The target is a bacterial four helix bundle protein: MYEDINKLVVFQKAHVLVLEIYKITRHFPREEQYGLMSQMKRAAVSIPSNIAEGRARGSTKEYKRFLLIARGSLEELKYQIYLSKDLKFINQAQYEELITKVDQVGRMLNGLVRKIEG

The starting nanobody, numbered sequentially along its chain, is: QVQLQESGGGLVQPGGSLRLSCAASGFTIRSYVMNWVRQAPGEGREWVSSIMQRSGRTYYADSVKGRFTIARDNVKNTLYLLMDSLKSDDTAVYYCARFNFARVRSENPYDSWGQGTQVTVSS

Predicted structure:
């Protein structure tokens, strides 16, 4: 039904965001290994995972449902990035760079949801 | 008008328990990430706990994990912090605060704060 997911730009950008989250969280305090570090990686991975799952489903209704789940995970990640800055695990420049990437994925997700309705 | 009002603080002995409440008006708490933040005398504000708007997933500062529980009652529009096994280090003014995603790029994305409630842990 749908072309190769690797050609889907929102999936590509979500993947890059995952890689960035893994990179940045390496420098978090060790006590966050099972706390904020783990939660951020989980939220980040959930985004492209739900895009892929929804795309593999046999209906537009299911695709939209999984895209909305991905959007929810993106919102959770956005808060976690802010919390990381507030706790001083990342600096302001790192924070602004990550928020920009999150917002880009968010705009693309919203566009994709609108496109599959039509 | 958005308002947050904390209550339930007090003086307690080490090992004791308290339940803090934060009554919200002018908005629906389940539509926002809600937070507890504390400030000890002479120190900056320290994030304590959060509850996500949609998922209800909870987060805790390492210093309070296993001892504190954040909860909300969407019918009463009230946020709670259940505090067990209290220590002297928990002595602080506790605030509830609302996170606003529209302000995530601003200097302070918490757009509403309560007046705070004092928790004092002393023998």

All structures here are computed rather than measured, so every effect on binding is a prediction.

The first variant puts glutamine in place of the nanobody's Tyr59 and threonine in place of Arg105, and is predicted to be harmful. In the starting design, Tyr59 in CDR2 hydrogen-bonds to target Glu76 and Gln80, while Arg105 in CDR3 hydrogen-bonds to target Thr100 and forms a salt bridge with Asp103. The variant cannot be placed reliably on the target, but a short, uncharged threonine could not keep that bridge.

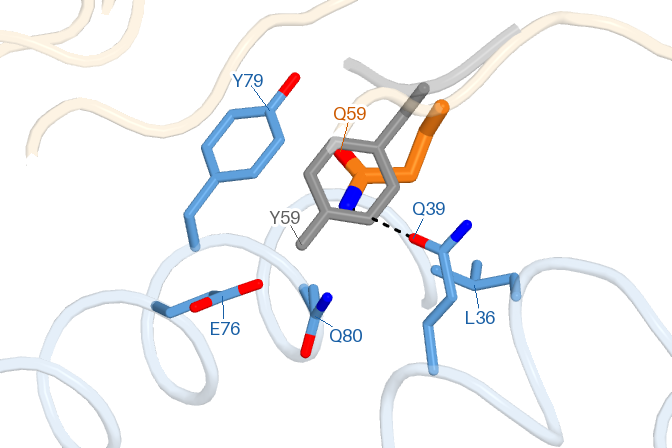
Glutamine (orange) in place of Tyr59 (gray), with target residues (blue) including Gln39, Glu76 and Gln80. In every panel, a dashed line is a polar contact in that particular model; the discussion ignores those that don't recur across predictions.

Phenylalanine in place of Val33, tyrosine in place of Asn35 and leucine in place of Val104 are together predicted to be strongly deleterious. Both original CDR1 residues meet target Tyr79, Val33 through packing and Asn35 through a hydrogen bond, while Val104 in CDR3 touches target Lys78 and Ile99. No dependable binding mode emerges, possibly because two added rings crowd Tyr79.

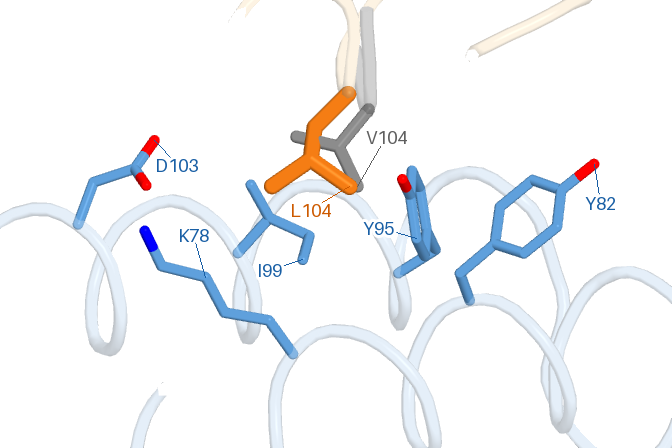
Leucine in place of Val104, with target Lys78, Tyr82, Tyr95 and Ile99.

With leucine in place of Val33 and isoleucine in place of Ser50, the effect is predicted to be very harmful. Ser50 in CDR2 lies against target Tyr79 and hydrogen-bonds to it. Isoleucine has no hydroxyl and both edits add bulk around that ring, a plausible cause, though the new arrangement is uncertain.

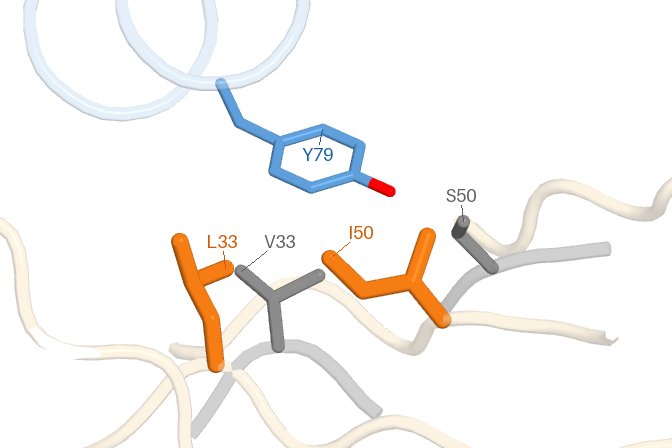
Isoleucine in place of Ser50 and leucine in place of Val33, with target Tyr79.

Arginine in place of Met52, paired with tyrosine in place of Phe99, is predicted to be severely deleterious. Met52 in CDR2 rests against target Glu76 and Tyr79, and Phe99 in CDR3 against target Tyr79 and Tyr82. The model gives no trustworthy new contacts, but a charge and a hydroxyl may be poorly accommodated in this largely nonpolar packing.

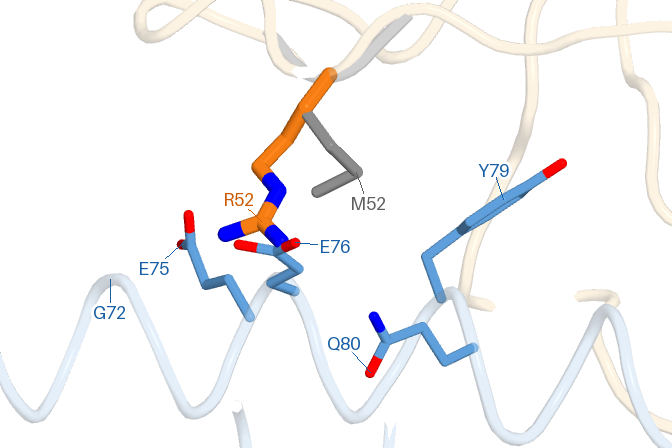
Arginine in place of Met52, overlaid on the earlier design's pose, with target Glu75, Glu76 and Tyr79.

The next variant, with methionine in place of Phe99 and tyrosine in place of Phe101, is predicted to be highly harmful. Both CDR3 phenylalanines touch target Tyr79, and Phe101 also meets target Lys78. Losing one flat ring or making the other more polar could spoil this aromatic cluster, but the variant's position is too uncertain to tell.

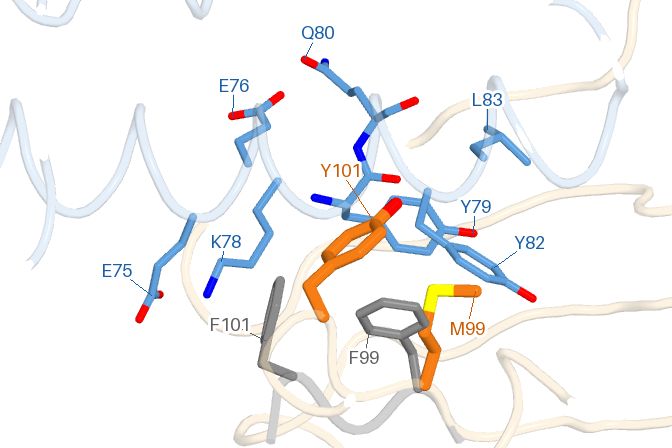
Tyrosine in place of Phe101 and methionine in place of Phe99, overlaid on the earlier pose, with target Lys78, Tyr79 and Tyr82.

Putting arginine in place of Tyr59 and valine in place of Phe99 is predicted to be strongly deleterious. No reliable complex results. Valine is probably too short to span target Tyr79 and Tyr82 as phenylalanine does, and arginine may not reproduce the tyrosine's hydrogen bonds to target Glu76 and Gln80.

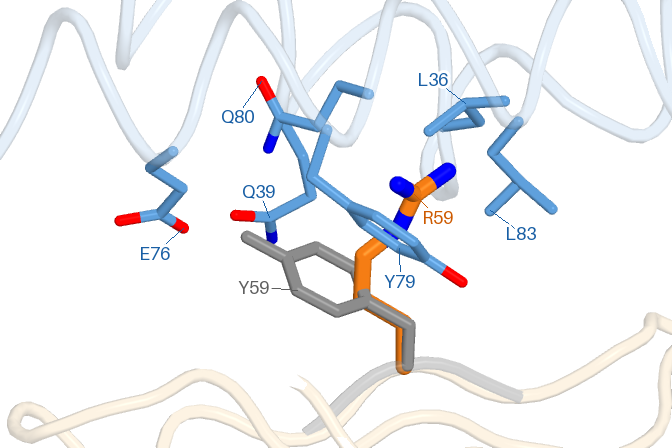
Arginine in place of Tyr59, overlaid on the earlier pose, with target Gln39, Glu76 and Gln80.

Glycine in place of both Arg57 and Tyr59 is predicted to be neutral, and the starting nanobody remains the best design so far. Arg57 in CDR2 forms a salt bridge with target Glu76 but sits near the like charge of target Arg42. Neither glycine keeps a steady contact, and the binder's Phe101 loses its packing against target Lys78 and Tyr79. New hydrogen bonds from binder Arg54 and Ser55 to target Glu76 may compensate, so Tyr59 appears dispensable in this setting.

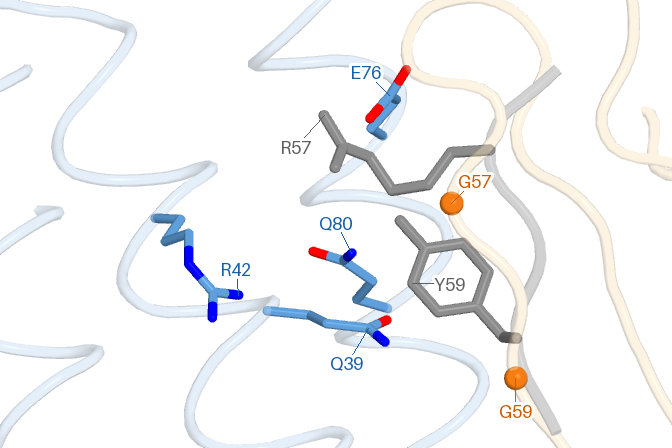
Glycine in place of Tyr59 and Arg57, with target Gln39, Arg42, Glu76 and Gln80.

Threonine in place of Arg57 with glycine in place of Arg105 is predicted to be very harmful. The edits remove the charges that pair with target Glu76 and Asp103, and the model no longer settles on a placement. Glycine also leaves no side chain to lie against target Ile99 and may loosen CDR3.

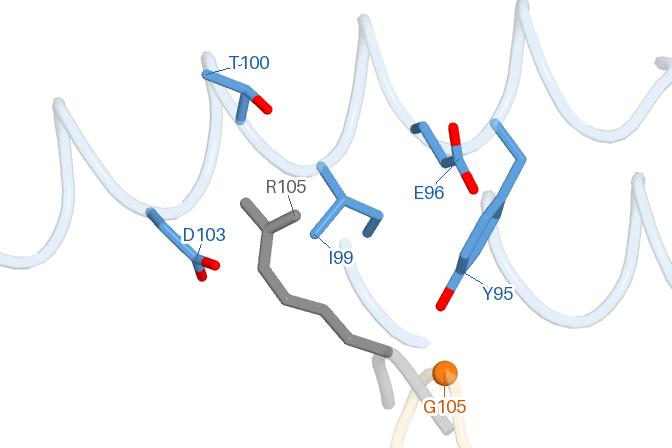
Glycine in place of Arg105, with target Ile99, Thr100 and Asp103.

A variant carrying serine in place of Arg54 and tryptophan in place of both Tyr59 and Tyr110 is predicted to be deleterious. Arg54 in CDR2 only grazes target Ile69, Gly72 and Ser73, whereas Tyr59 hydrogen-bonds to the target and Tyr110 in CDR3 leans on target Tyr82. The larger rings may fit poorly, although their contacts cannot be established.

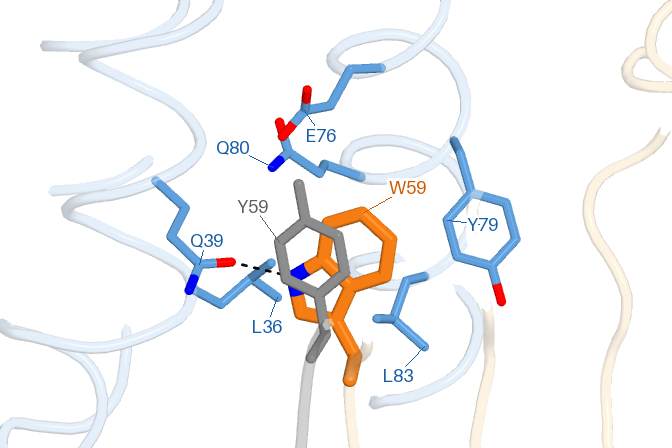
Tryptophan in place of Tyr59, with target Gln39, Glu76, Gln80 and Leu83.

Proline in place of Tyr59 and histidine in place of Arg105 are predicted to be severely harmful. The binding geometry is unresolved. Proline could distort the backbone facing target Glu76 and Gln80, and histidine, shorter and mostly uncharged, is an unlikely substitute in the salt bridge to target Asp103.

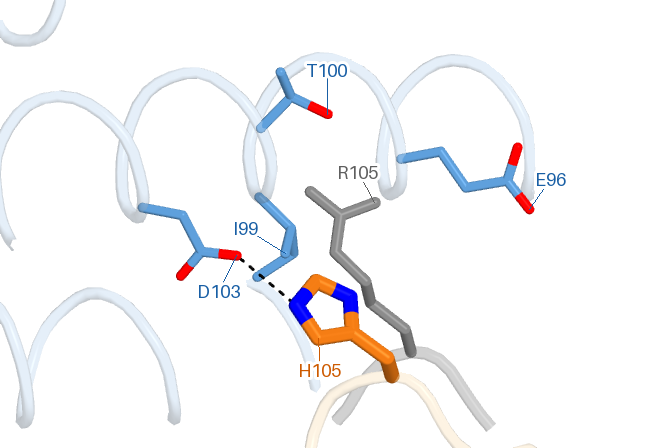
Histidine in place of Arg105, with target Glu96, Ile99, Thr100 and Asp103.

Serine in place of Ala102 and isoleucine in place of Val104 are predicted to be beneficial, and both CDR3 edits are carried forward. Isoleucine keeps valine's contacts with target Lys78 and Ile99 and its backbone hydrogen bond to target Tyr95, and it also reaches target Tyr82. Position 102 has no lasting contact before or after. Fuller hydrophobic packing is a reasonable explanation, though neither edit is tested alone.

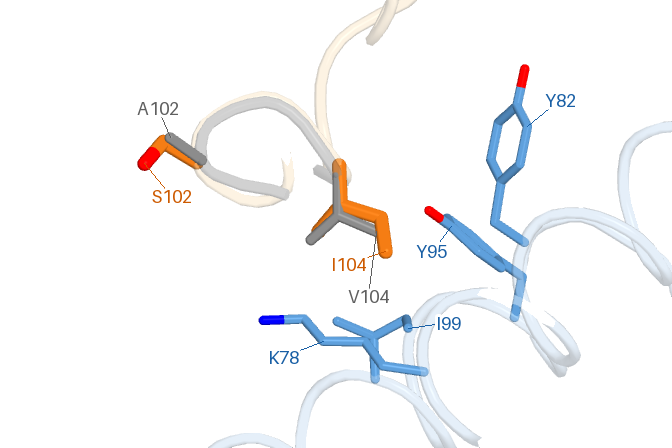
Isoleucine in place of Val104 and serine in place of Ala102, with target Lys78, Tyr82, Tyr95 and Ile99.

On that background, serine in place of Asn100 and histidine in place of Tyr110 are predicted to be helpful, making this the best design so far. The binder's position 100 in CDR3 has no steady target contact either way. Tyr110 by now only brushes target Tyr79 and Tyr82, and histidine brushes just Tyr82. These contacts do not explain the gain.

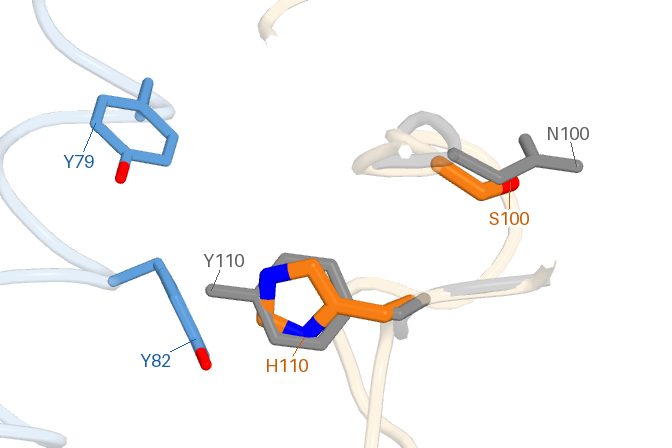
Histidine in place of Tyr110 and serine in place of Asn100, with target Tyr79 and Tyr82.

Combining serine in place of Val33, lysine in place of Ser50 and phenylalanine in place of Tyr59 is predicted to be strongly deleterious. The variant has no well-defined docking position. Beside target Tyr79, it trades away a nonpolar contact and introduces a long, charged side chain, while phenylalanine lacks the hydroxyl for bonding to target Glu76 and Gln80. Any of these could contribute.

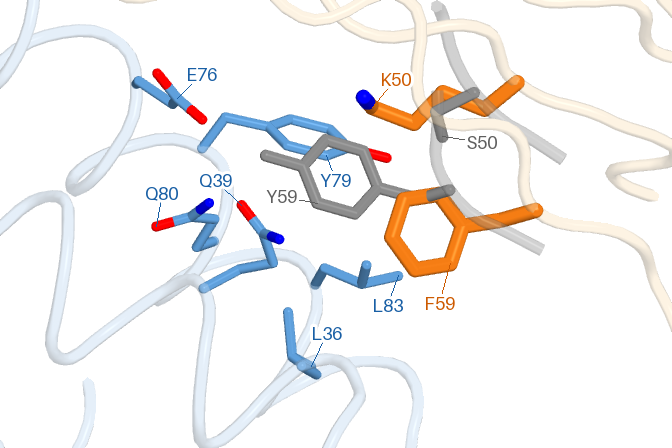
Phenylalanine in place of Tyr59 and lysine in place of Ser50, with target Glu76, Tyr79 and Gln80.

Serine in place of Arg30 with threonine in place of Arg57 is predicted to be harmless but no improvement, and is not kept. Position 30 in CDR1 makes no steady contact in either form. Thr57 still touches target Glu76, as the binder's Tyr59 now does too. Losing the salt bridge may be offset by relief from repulsion with target Arg42.

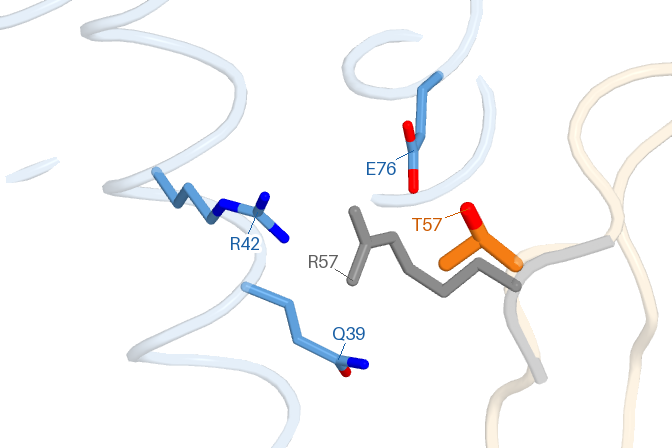
Threonine in place of Arg57, with target Gln39, Arg42 and Glu76.

When threonine in place of Arg57 comes with asparagine in place of Ser100 and serine in place of Glu107, the set is predicted to be beneficial and is carried forward. Thr57 again rests against target Glu76 without placing a positive charge near target Arg42. Neither CDR3 position holds a steady target contact before or after, and position 100 returns to its starting residue. Since Thr57 also appears in a neutral variant, the contacts leave the source of the gain unclear.

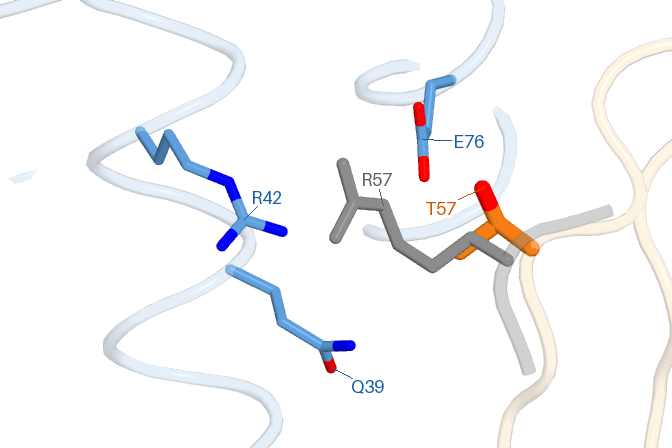
Threonine in place of Arg57 in this variant, with target Gln39, Arg42 and Glu76.

Aspartate in place of Phe101 and threonine in place of Arg105 are predicted to be very harmful. In the best design so far, Phe101 lies against target Glu75, Lys78 and Tyr79, and Arg105 pairs with target Asp103. The new contacts are uncertain, but aspartate would give up the ring's packing and could be repelled by Glu75, while threonine forfeits the salt bridge.

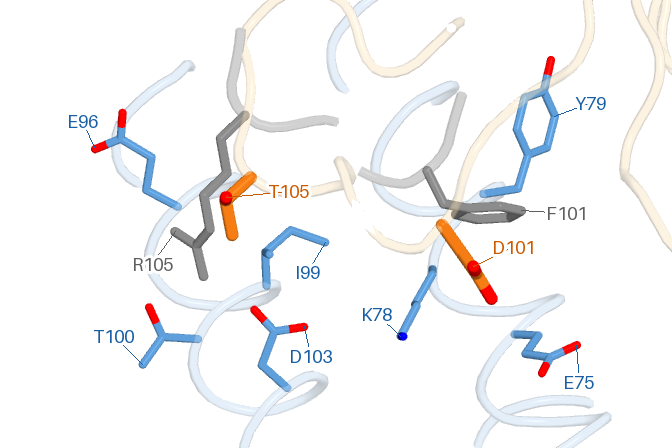
Aspartate in place of Phe101 and threonine in place of Arg105, with target Glu75, Lys78, Tyr79 and Asp103.

The best design overall differs from the start by Thr57, Ser102, Ile104, Ser107 and His110. It is predicted to be far better than the starting nanobody, with moderate confidence in the modeled interface. Its sequence is: QVQLQESGGGLVQPGGSLRLSCAASGFTIRSYVMNWVRQAPGEGREWVSSIMQRSGTTYYADSVKGRFTIARDNVKNTLYLLMDSLKSDDTAVYYCARFNFSRIRSSNPHDSWGQGTQVTVSS

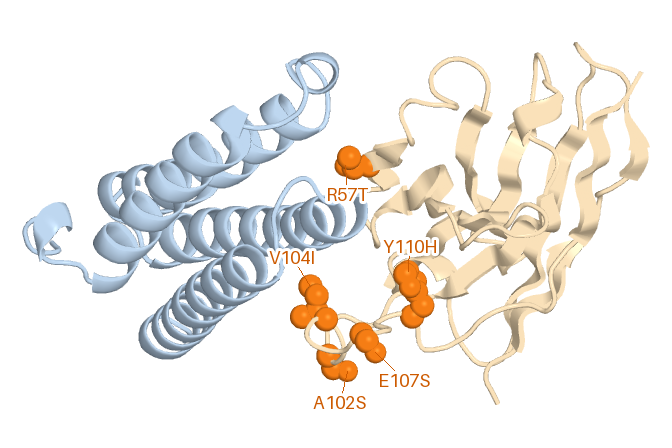
The final complex, with the target pale blue, the binder pale orange and side chains that differ from the start as orange spheres.

The predictions favor a binder that closely surrounds target Tyr79, using compact Val33, hydrogen-bonding Asn35 and Ser50, and nonpolar Met52, Phe99 and Phe101. Every variant that alters this group is predicted to be very harmful, though always with several edits at once, so extra bulk, new charges and lost rings are best avoided there. Toward target Ile99 and Asp103, the predictions favor a branched hydrophobic residue at binder position 104, isoleucine in the best design, and a long, positive Arg105, which is never replaced without a predicted loss.

Elsewhere, the binder's untested framework Trp47 covers target Leu83 and Leu87. Tyrosine is the safest choice at binder position 59, facing target Glu76 and Gln80, although the double glycine variant tolerates its loss. Binder position 57 needs no positive charge between target Arg42 and Glu76, and position 110 accepts a smaller histidine ring against target Tyr82.